The starting design is a nanobody (VHH) set against a eukaryotic cysteine protease inhibitor. All structures and binding outcomes described here come from prediction, not measurement.

Target sequence: MSRPGGLGNARPADDEVNLLVAGVKADLENKAGRTFADLKPVSYATQVVAGINYFVKIAVAEGEYIHARIYRDLQRNVSVHSVQTGKSETDELEYF

Starting binder sequence: EVQLVESGGGLVQAGGSLRLSCVASGITDGLEFMAWYRQPPGNERDWVATIYEDQTGYADSVKGRFTVSRDNAKNTLYLQMNSLEPEDTATYYCWDDEREIWGQGTLVTVSS

Numbering runs sequentially along each chain rather than by an antibody scheme. The binder's CDR2 lies against a target strand, with T50, Y52 and Q55 gathered around target V48. Binder Y52 also hydrogen-bonds to target R11 and E16, while binder E53 pairs with R11. Nearby, binder F33 in CDR1 rests on target I52, and framework residues Y37 and W47 together cover target V49, A50 and L74. In CDR3, the acidic D97 and E100 face a basic patch formed by target R72 and R76. Each variant is built on the best design so far, called the incumbent.

## Variant 1: G57→Y

Binder G57, in CDR2, only grazes target V48. With tyrosine there, the variant is predicted to associate far less readily than the incumbent. No reliable bound arrangement emerges, so the cause is a guess: the ring may not fit so close to the target strand. The starting design stays.

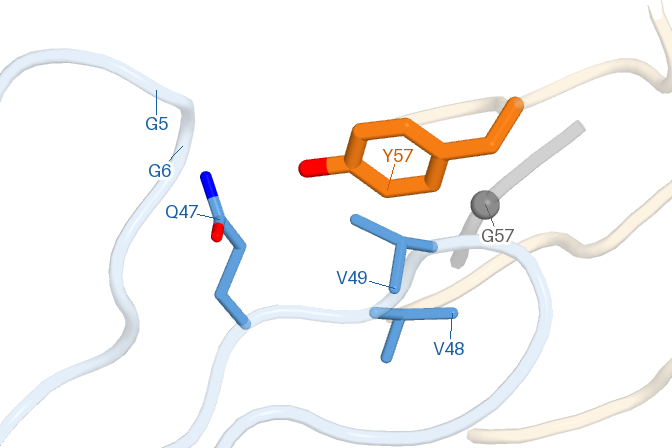
G57→Y near target Q47, V48 and V49, with the old side chain in gray, the new one in orange and target residues in blue. Only one of the repeated predictions is pictured each time, with dashes for its possible hydrogen bonds; the discussion ignores those that don't recur across predictions.

## Variant 2: G57→A and D97→E

Alanine replaces the same glycine beside target V48, and glutamate replaces binder D97, which forms salt bridges with target R72 and R76. What the pair does, in the prediction, is reduce binding. The complex is too uncertain to show contacts, and either the added methyl or the longer acid could be responsible. Neither is kept.

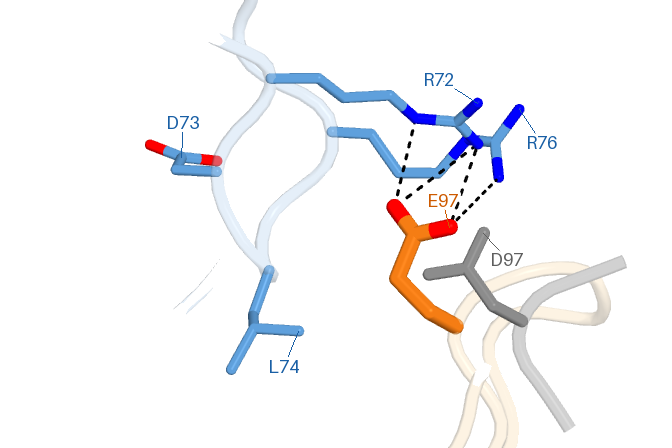
D97→E beside target R72, D73, L74 and R76.

## Variant 3: D97→F and E98→Y

Two CDR3 acids become aromatic: D97, the partner of target R72 and R76, and E98, which has no lasting contact. Judged against the incumbent, the pair confers improved predicted binding, and both mutations are carried forward.

Binder F97 lies against target R72, L74 and R76, and the backbones of both new residues hydrogen-bond to R76. Elsewhere, binder F33 reaches target L74, while binder T50 and W95 gain hydrogen bonds to the target backbone at A50 and L74 respectively. Arginine offers a flat face and an aliphatic stem as well as a charge, which may explain why a ring can replace the salt bridges. Neither mutation can be credited alone.

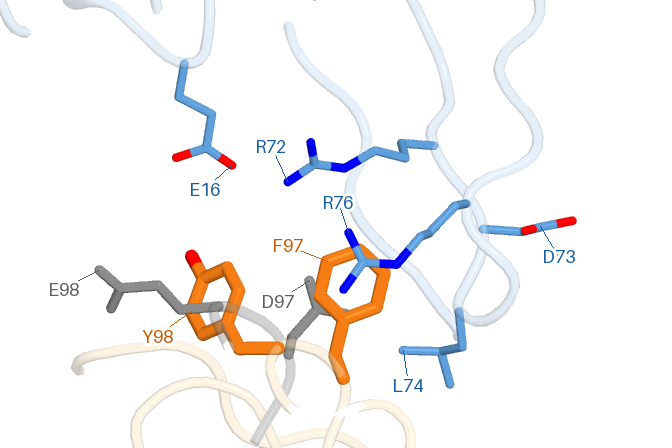
D97→F and E98→Y with target E16, R72, L74 and R76.

## Variant 4: F33→S

Serine replaces binder F33, whose ring now spans target I52 and L74. The mutation seems to diminish predicted affinity sharply and is dropped. No dependable complex is obtained, but a small polar side chain probably cannot bridge these two hydrophobic residues.

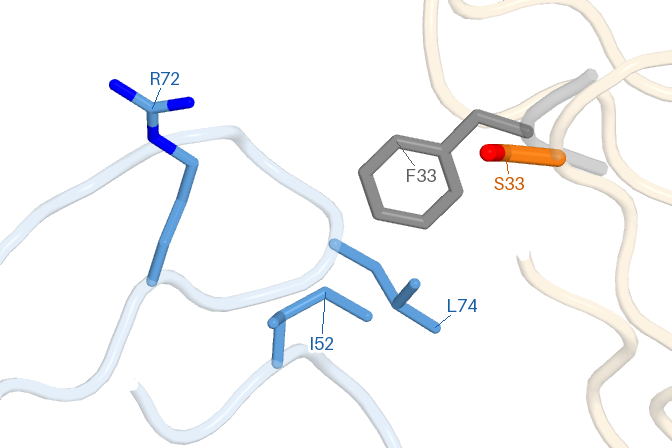
F33→S among target I52, R72 and L74.

## Variant 5: Y52→S

In the incumbent, binder Y52 rests on target T46, V48 and I52. Once serine takes its place, binding is expected to decrease greatly, so the tyrosine stays. The binder's placement becomes uncertain. Serine retains a hydroxyl but loses the ring, which suggests that coverage of this largely nonpolar strand surface matters.

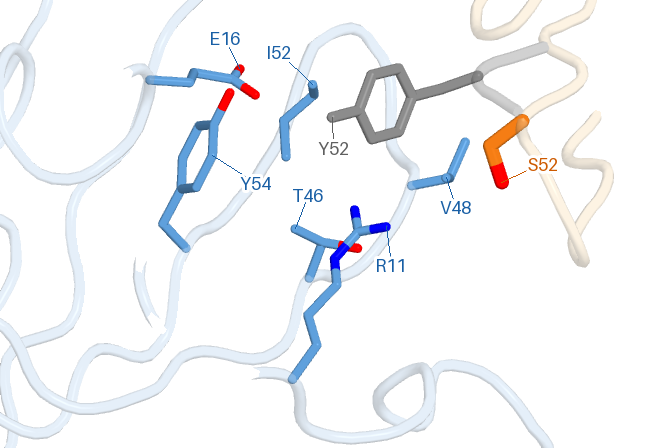
Y52→S with target T46, V48 and I52, alongside R11 and E16.

## Variant 6: T50→L

Binder T50 touches target V48 and hydrogen-bonds to the backbone of target V49 and A50. The leucine variant is predicted to associate less readily than the incumbent and is set aside.

L50 contacts target V48, G51 and L74, but its side chain cannot form hydrogen bonds. Binder W95 also loses its packing against target L74, and binder Y98 its backbone bond to target R76. The added nonpolar contact apparently fails to repay these losses.

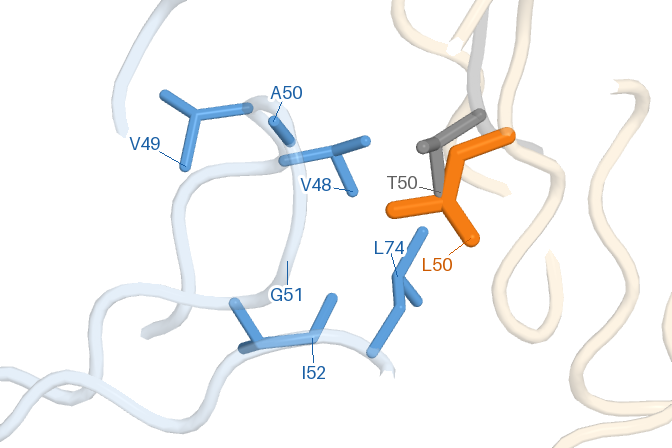
T50→L beside target V48 through I52 and L74.

## Variant 7: Y52→F

This mutation removes only the hydroxyl from binder Y52, which covers target T46, V48 and I52. Its basic effect is to boost predicted binding, and F52 joins the incumbent.

Phenylalanine touches the same residues, so the contacts do not explain the gain. The tyrosine's original hydrogen bonds to target R11 and E16 are already absent before this mutation, so it may shed a poorly satisfied polar group. Taken with Y52→S, this points to the ring as the useful part.

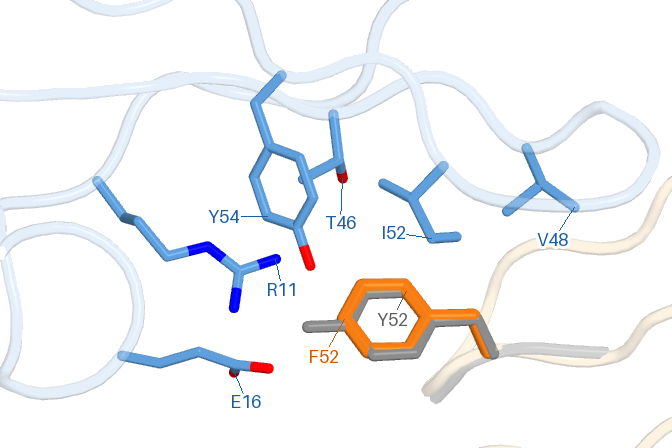
Y52→F over target T46, V48 and I52, with R11 and E16 also drawn.

## Variant 8: G57→L and F97→Y

Leucine replaces binder G57, which skims target V48 and V49, and a hydroxyl is added to binder F97, which lies against target R72, L74 and R76. Relative to the incumbent, the pair confers greatly diminished predicted binding and is discarded. There is no trustworthy bound structure. Crowding at position 57 would agree with G57→Y, but the effect of F97→Y cannot be separated out.

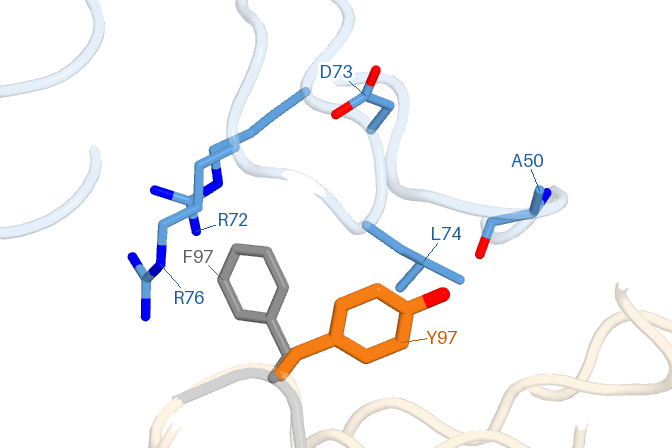
F97→Y laid onto the earlier design's pose, near target R72, L74 and R76.

## Variant 9: F52→N and F97→K

Two binder rings give way to polar side chains: F52 on target T46, V48 and I52, and F97 on target R72, L74 and R76. Together the mutations seem to weaken computed affinity severely, and both rings stay. No convincing complex results. Asparagine probably covers the strand poorly, and lysine would bring positive charge close to two arginines, but either might account for the loss.

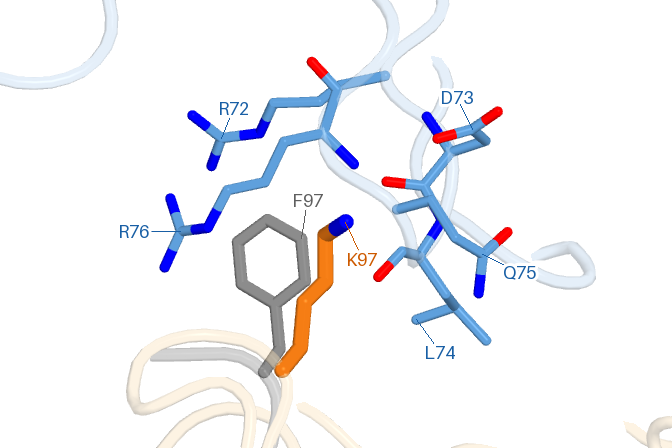
F97→K superimposed on the earlier design's pose, with target R72 through R76.

## Variant 10: E100→R

Binder E100 leans on target R76 and forms a salt bridge with it. Once arginine reverses the charge, binding is expected to stay about level with the incumbent, which is retained.

R100 still lies against target R76 despite their like charges, and binder Q55 gains a hydrogen bond to the backbone of target G6. The salt bridge appears dispensable, perhaps because solvent screens it or because the new bond compensates.

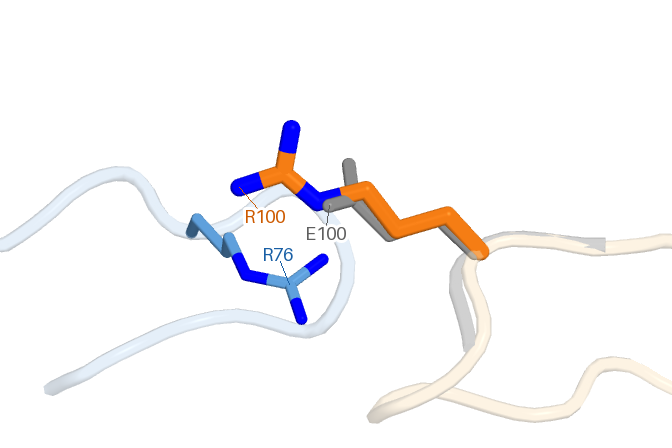
E100→R next to target R76.

## Variant 11: G57→Y in a new background

Tyrosine again replaces binder G57, which brushes target V48 and V49, this time with F52, F97 and Y98 present in the binder. The variant is predicted to associate far less readily than the incumbent and is not kept. Again the binder has no well-defined placement, suggesting a local problem of fit that the intervening mutations do not relieve.

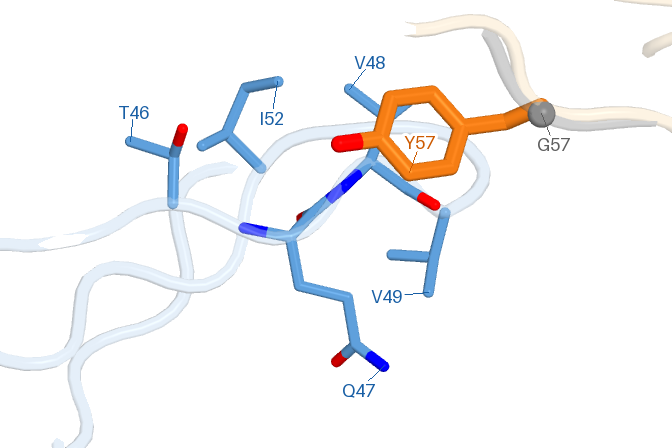
G57→Y laid onto the earlier design's pose, near target T46 through V49 and I52.

## Variant 12: Q55→M and G57→L

Binder Q55 touches target T46 and V48 and hydrogen-bonds to both the side chain and backbone of T46. It becomes methionine, while binder G57, at the edge of target V48 and V49, becomes leucine. What this does is cut predicted binding steeply, so the incumbent stands. With no reliable complex to inspect, lost hydrogen bonding at 55 and excess bulk at 57 are both plausible causes.

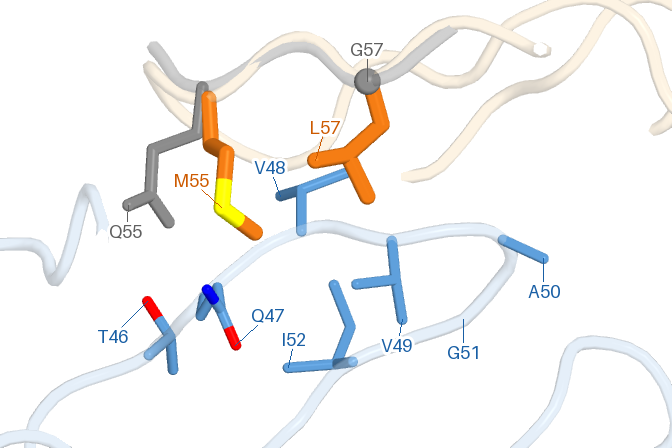
Q55→M and G57→L superimposed on the earlier design's pose, along target T46 through I52.

## Variant 13: T56→W and G57→S

Both binder residues make only glancing contact, T56 with target V48 and G57 with target V48 and V49. Judged against the incumbent, tryptophan and serine together confer improved predicted binding, and both are carried forward.

S57 settles against target V48 and V49 and hydrogen-bonds to the V49 backbone, while W56 still only grazes V48. Serine may be small enough to fit while offering a hydroxyl that alanine lacks. The contacts make it the likelier contributor, but no variant isolates it from W56.

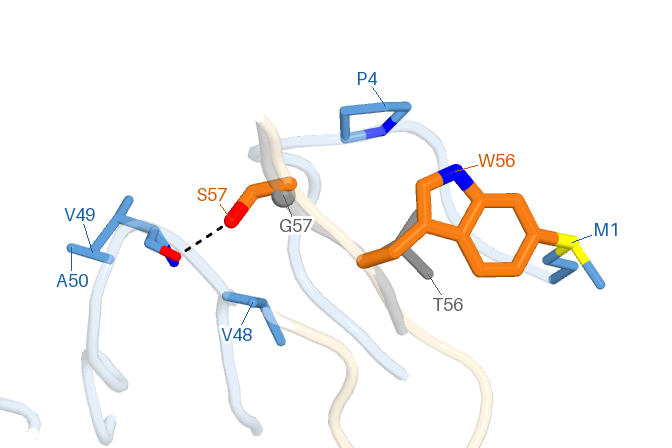
T56→W and G57→S with target M1, P4, V48, V49 and A50.

## Variant 14: Q55→G

Glycine removes the side chain of binder Q55, which hydrogen-bonds to target T46 and rests on target V48. The mutation seems to diminish modelled affinity greatly and is rejected. The bound arrangement is uncertain. Loss of those contacts is a likely cause, and glycine may also loosen the CDR2 turn.

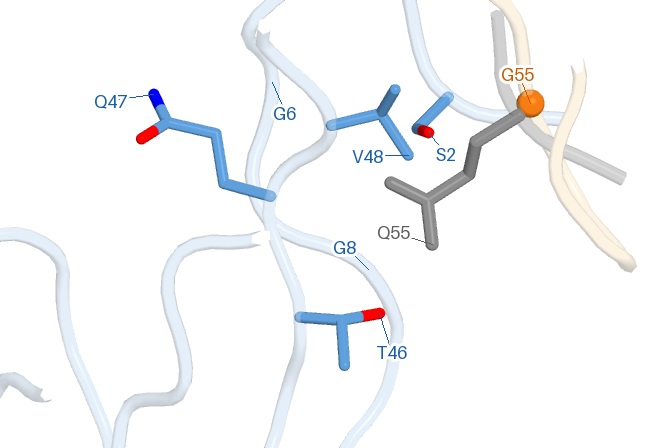
Q55→G laid onto the earlier design's pose, near target S2, G6, T46 and V48.

## Variant 15: E100→Y

Tyrosine replaces binder E100, the salt-bridge partner of target R76. With this mutation, binding is expected to fall far below that of the incumbent, and glutamate stays.

Y100 touches and hydrogen-bonds to target R76, and binder Q55 gains a bond to the backbone of target T46, so the contacts do not account for the drop. Losing the negative charge is unlikely to be the whole cause, since arginine is tolerated here in an earlier background.

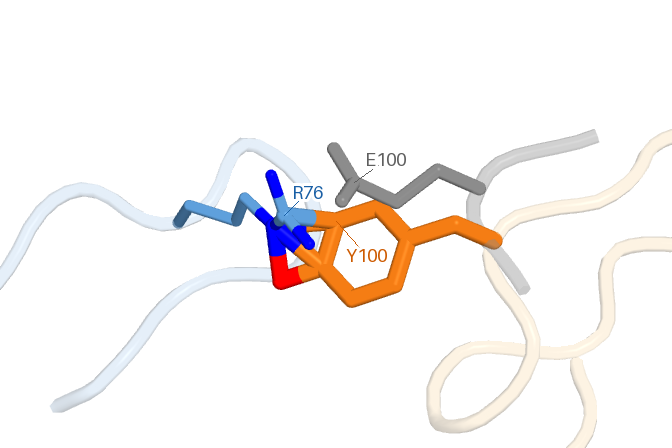
E100→Y next to target R76.

## Variant 16: T50→F

Binder T50 sits against target V48 and hydrogen-bonds to the backbone of target A50. The phenylalanine variant is predicted to associate far less readily than the incumbent and is dropped. It yields no credible complex. Together with T50→L, this suggests a confined site that prefers a small hydrogen-bonding side chain.

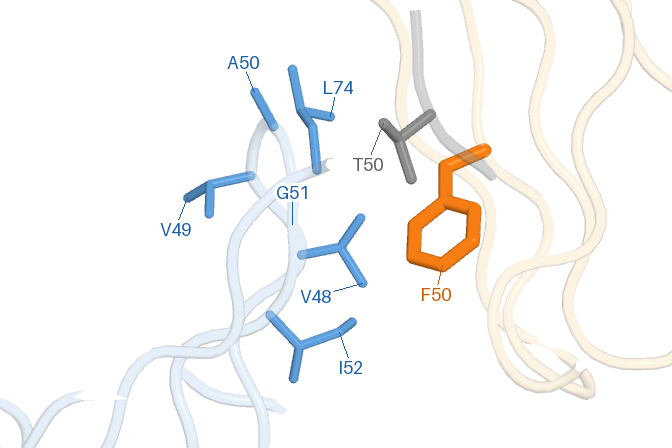
T50→F beside target V48 through I52 and L74.

## Variant 17: F33→Y

A hydroxyl is added to binder F33, the ring spanning target I52 and L74. Its effect is to boost predicted binding, and the variant becomes the incumbent.

Y33 keeps both contacts, while binder A35 now meets target L74 and binder Q55 meets target S2. The hydroxyl has no evident hydrogen-bond partner on the target, so the gain may come from a subtle change in how the binder sits.

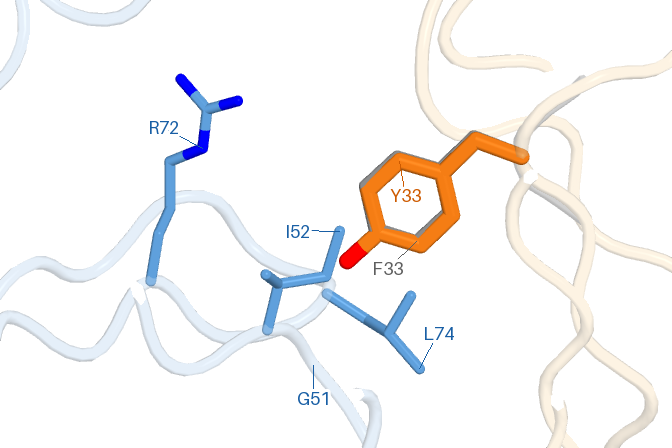
F33→Y among target G51, I52, R72 and L74.

## The resulting design and what the target favors

The best design overall carries F33→Y, Y52→F, T56→W, G57→S, D97→F and E98→Y. It is predicted to bind far better than the starting design, and its interface is modelled with confidence. In this complex, binder W56 touches target M1, and binder Y98 touches and hydrogen-bonds to target E16.

Final binder sequence: EVQLVESGGGLVQAGGSLRLSCVASGITDGLEYMAWYRQPPGNERDWVATIFEDQWSYADSVKGRFTVSRDNAKNTLYLQMNSLEPEDTATYYCWDFYREIWGQGTLVTVSS

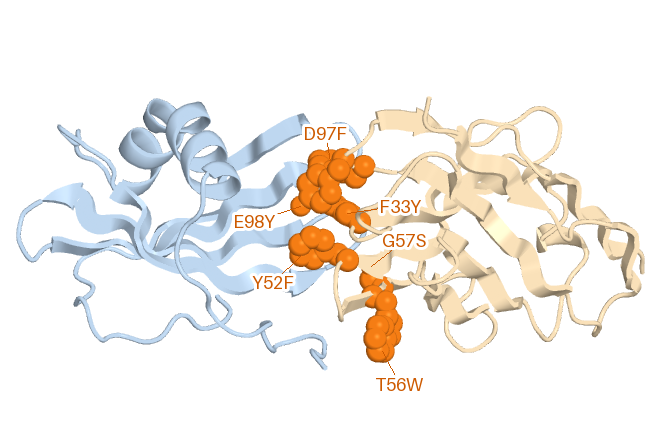
The whole final complex, with the target in pale blue, the binder in pale orange and side chains that differ from the start as orange spheres.

The predictions favor aromatic cover for the target's nonpolar surfaces. Binder position 52 does best with phenylalanine over target T46, V48 and I52, and position 33 with a ring, preferably tyrosine, across target I52 and L74. In CDR3, F97 and Y98 are favored as a pair over the original acids, even though F97 faces target R72 and R76. Binder Y37 and W95 on target L74, W47 on target V49 and A50, and E53 on target R11 also support the modelled interface, though no variant tests them.

Along the target stretch from T46 to A50, the predictions favor hydrogen-bonding side chains: glutamine at binder position 55, and small hydroxyl-bearing residues at 50 and 57, with S57 tested only alongside W56. They argue against bulk at 50 or 57, small polar replacements for the rings at 33 and 52, and removal of the side chain at 55. Position 100 appears to accept either glutamate or arginine, but tyrosine there is best avoided.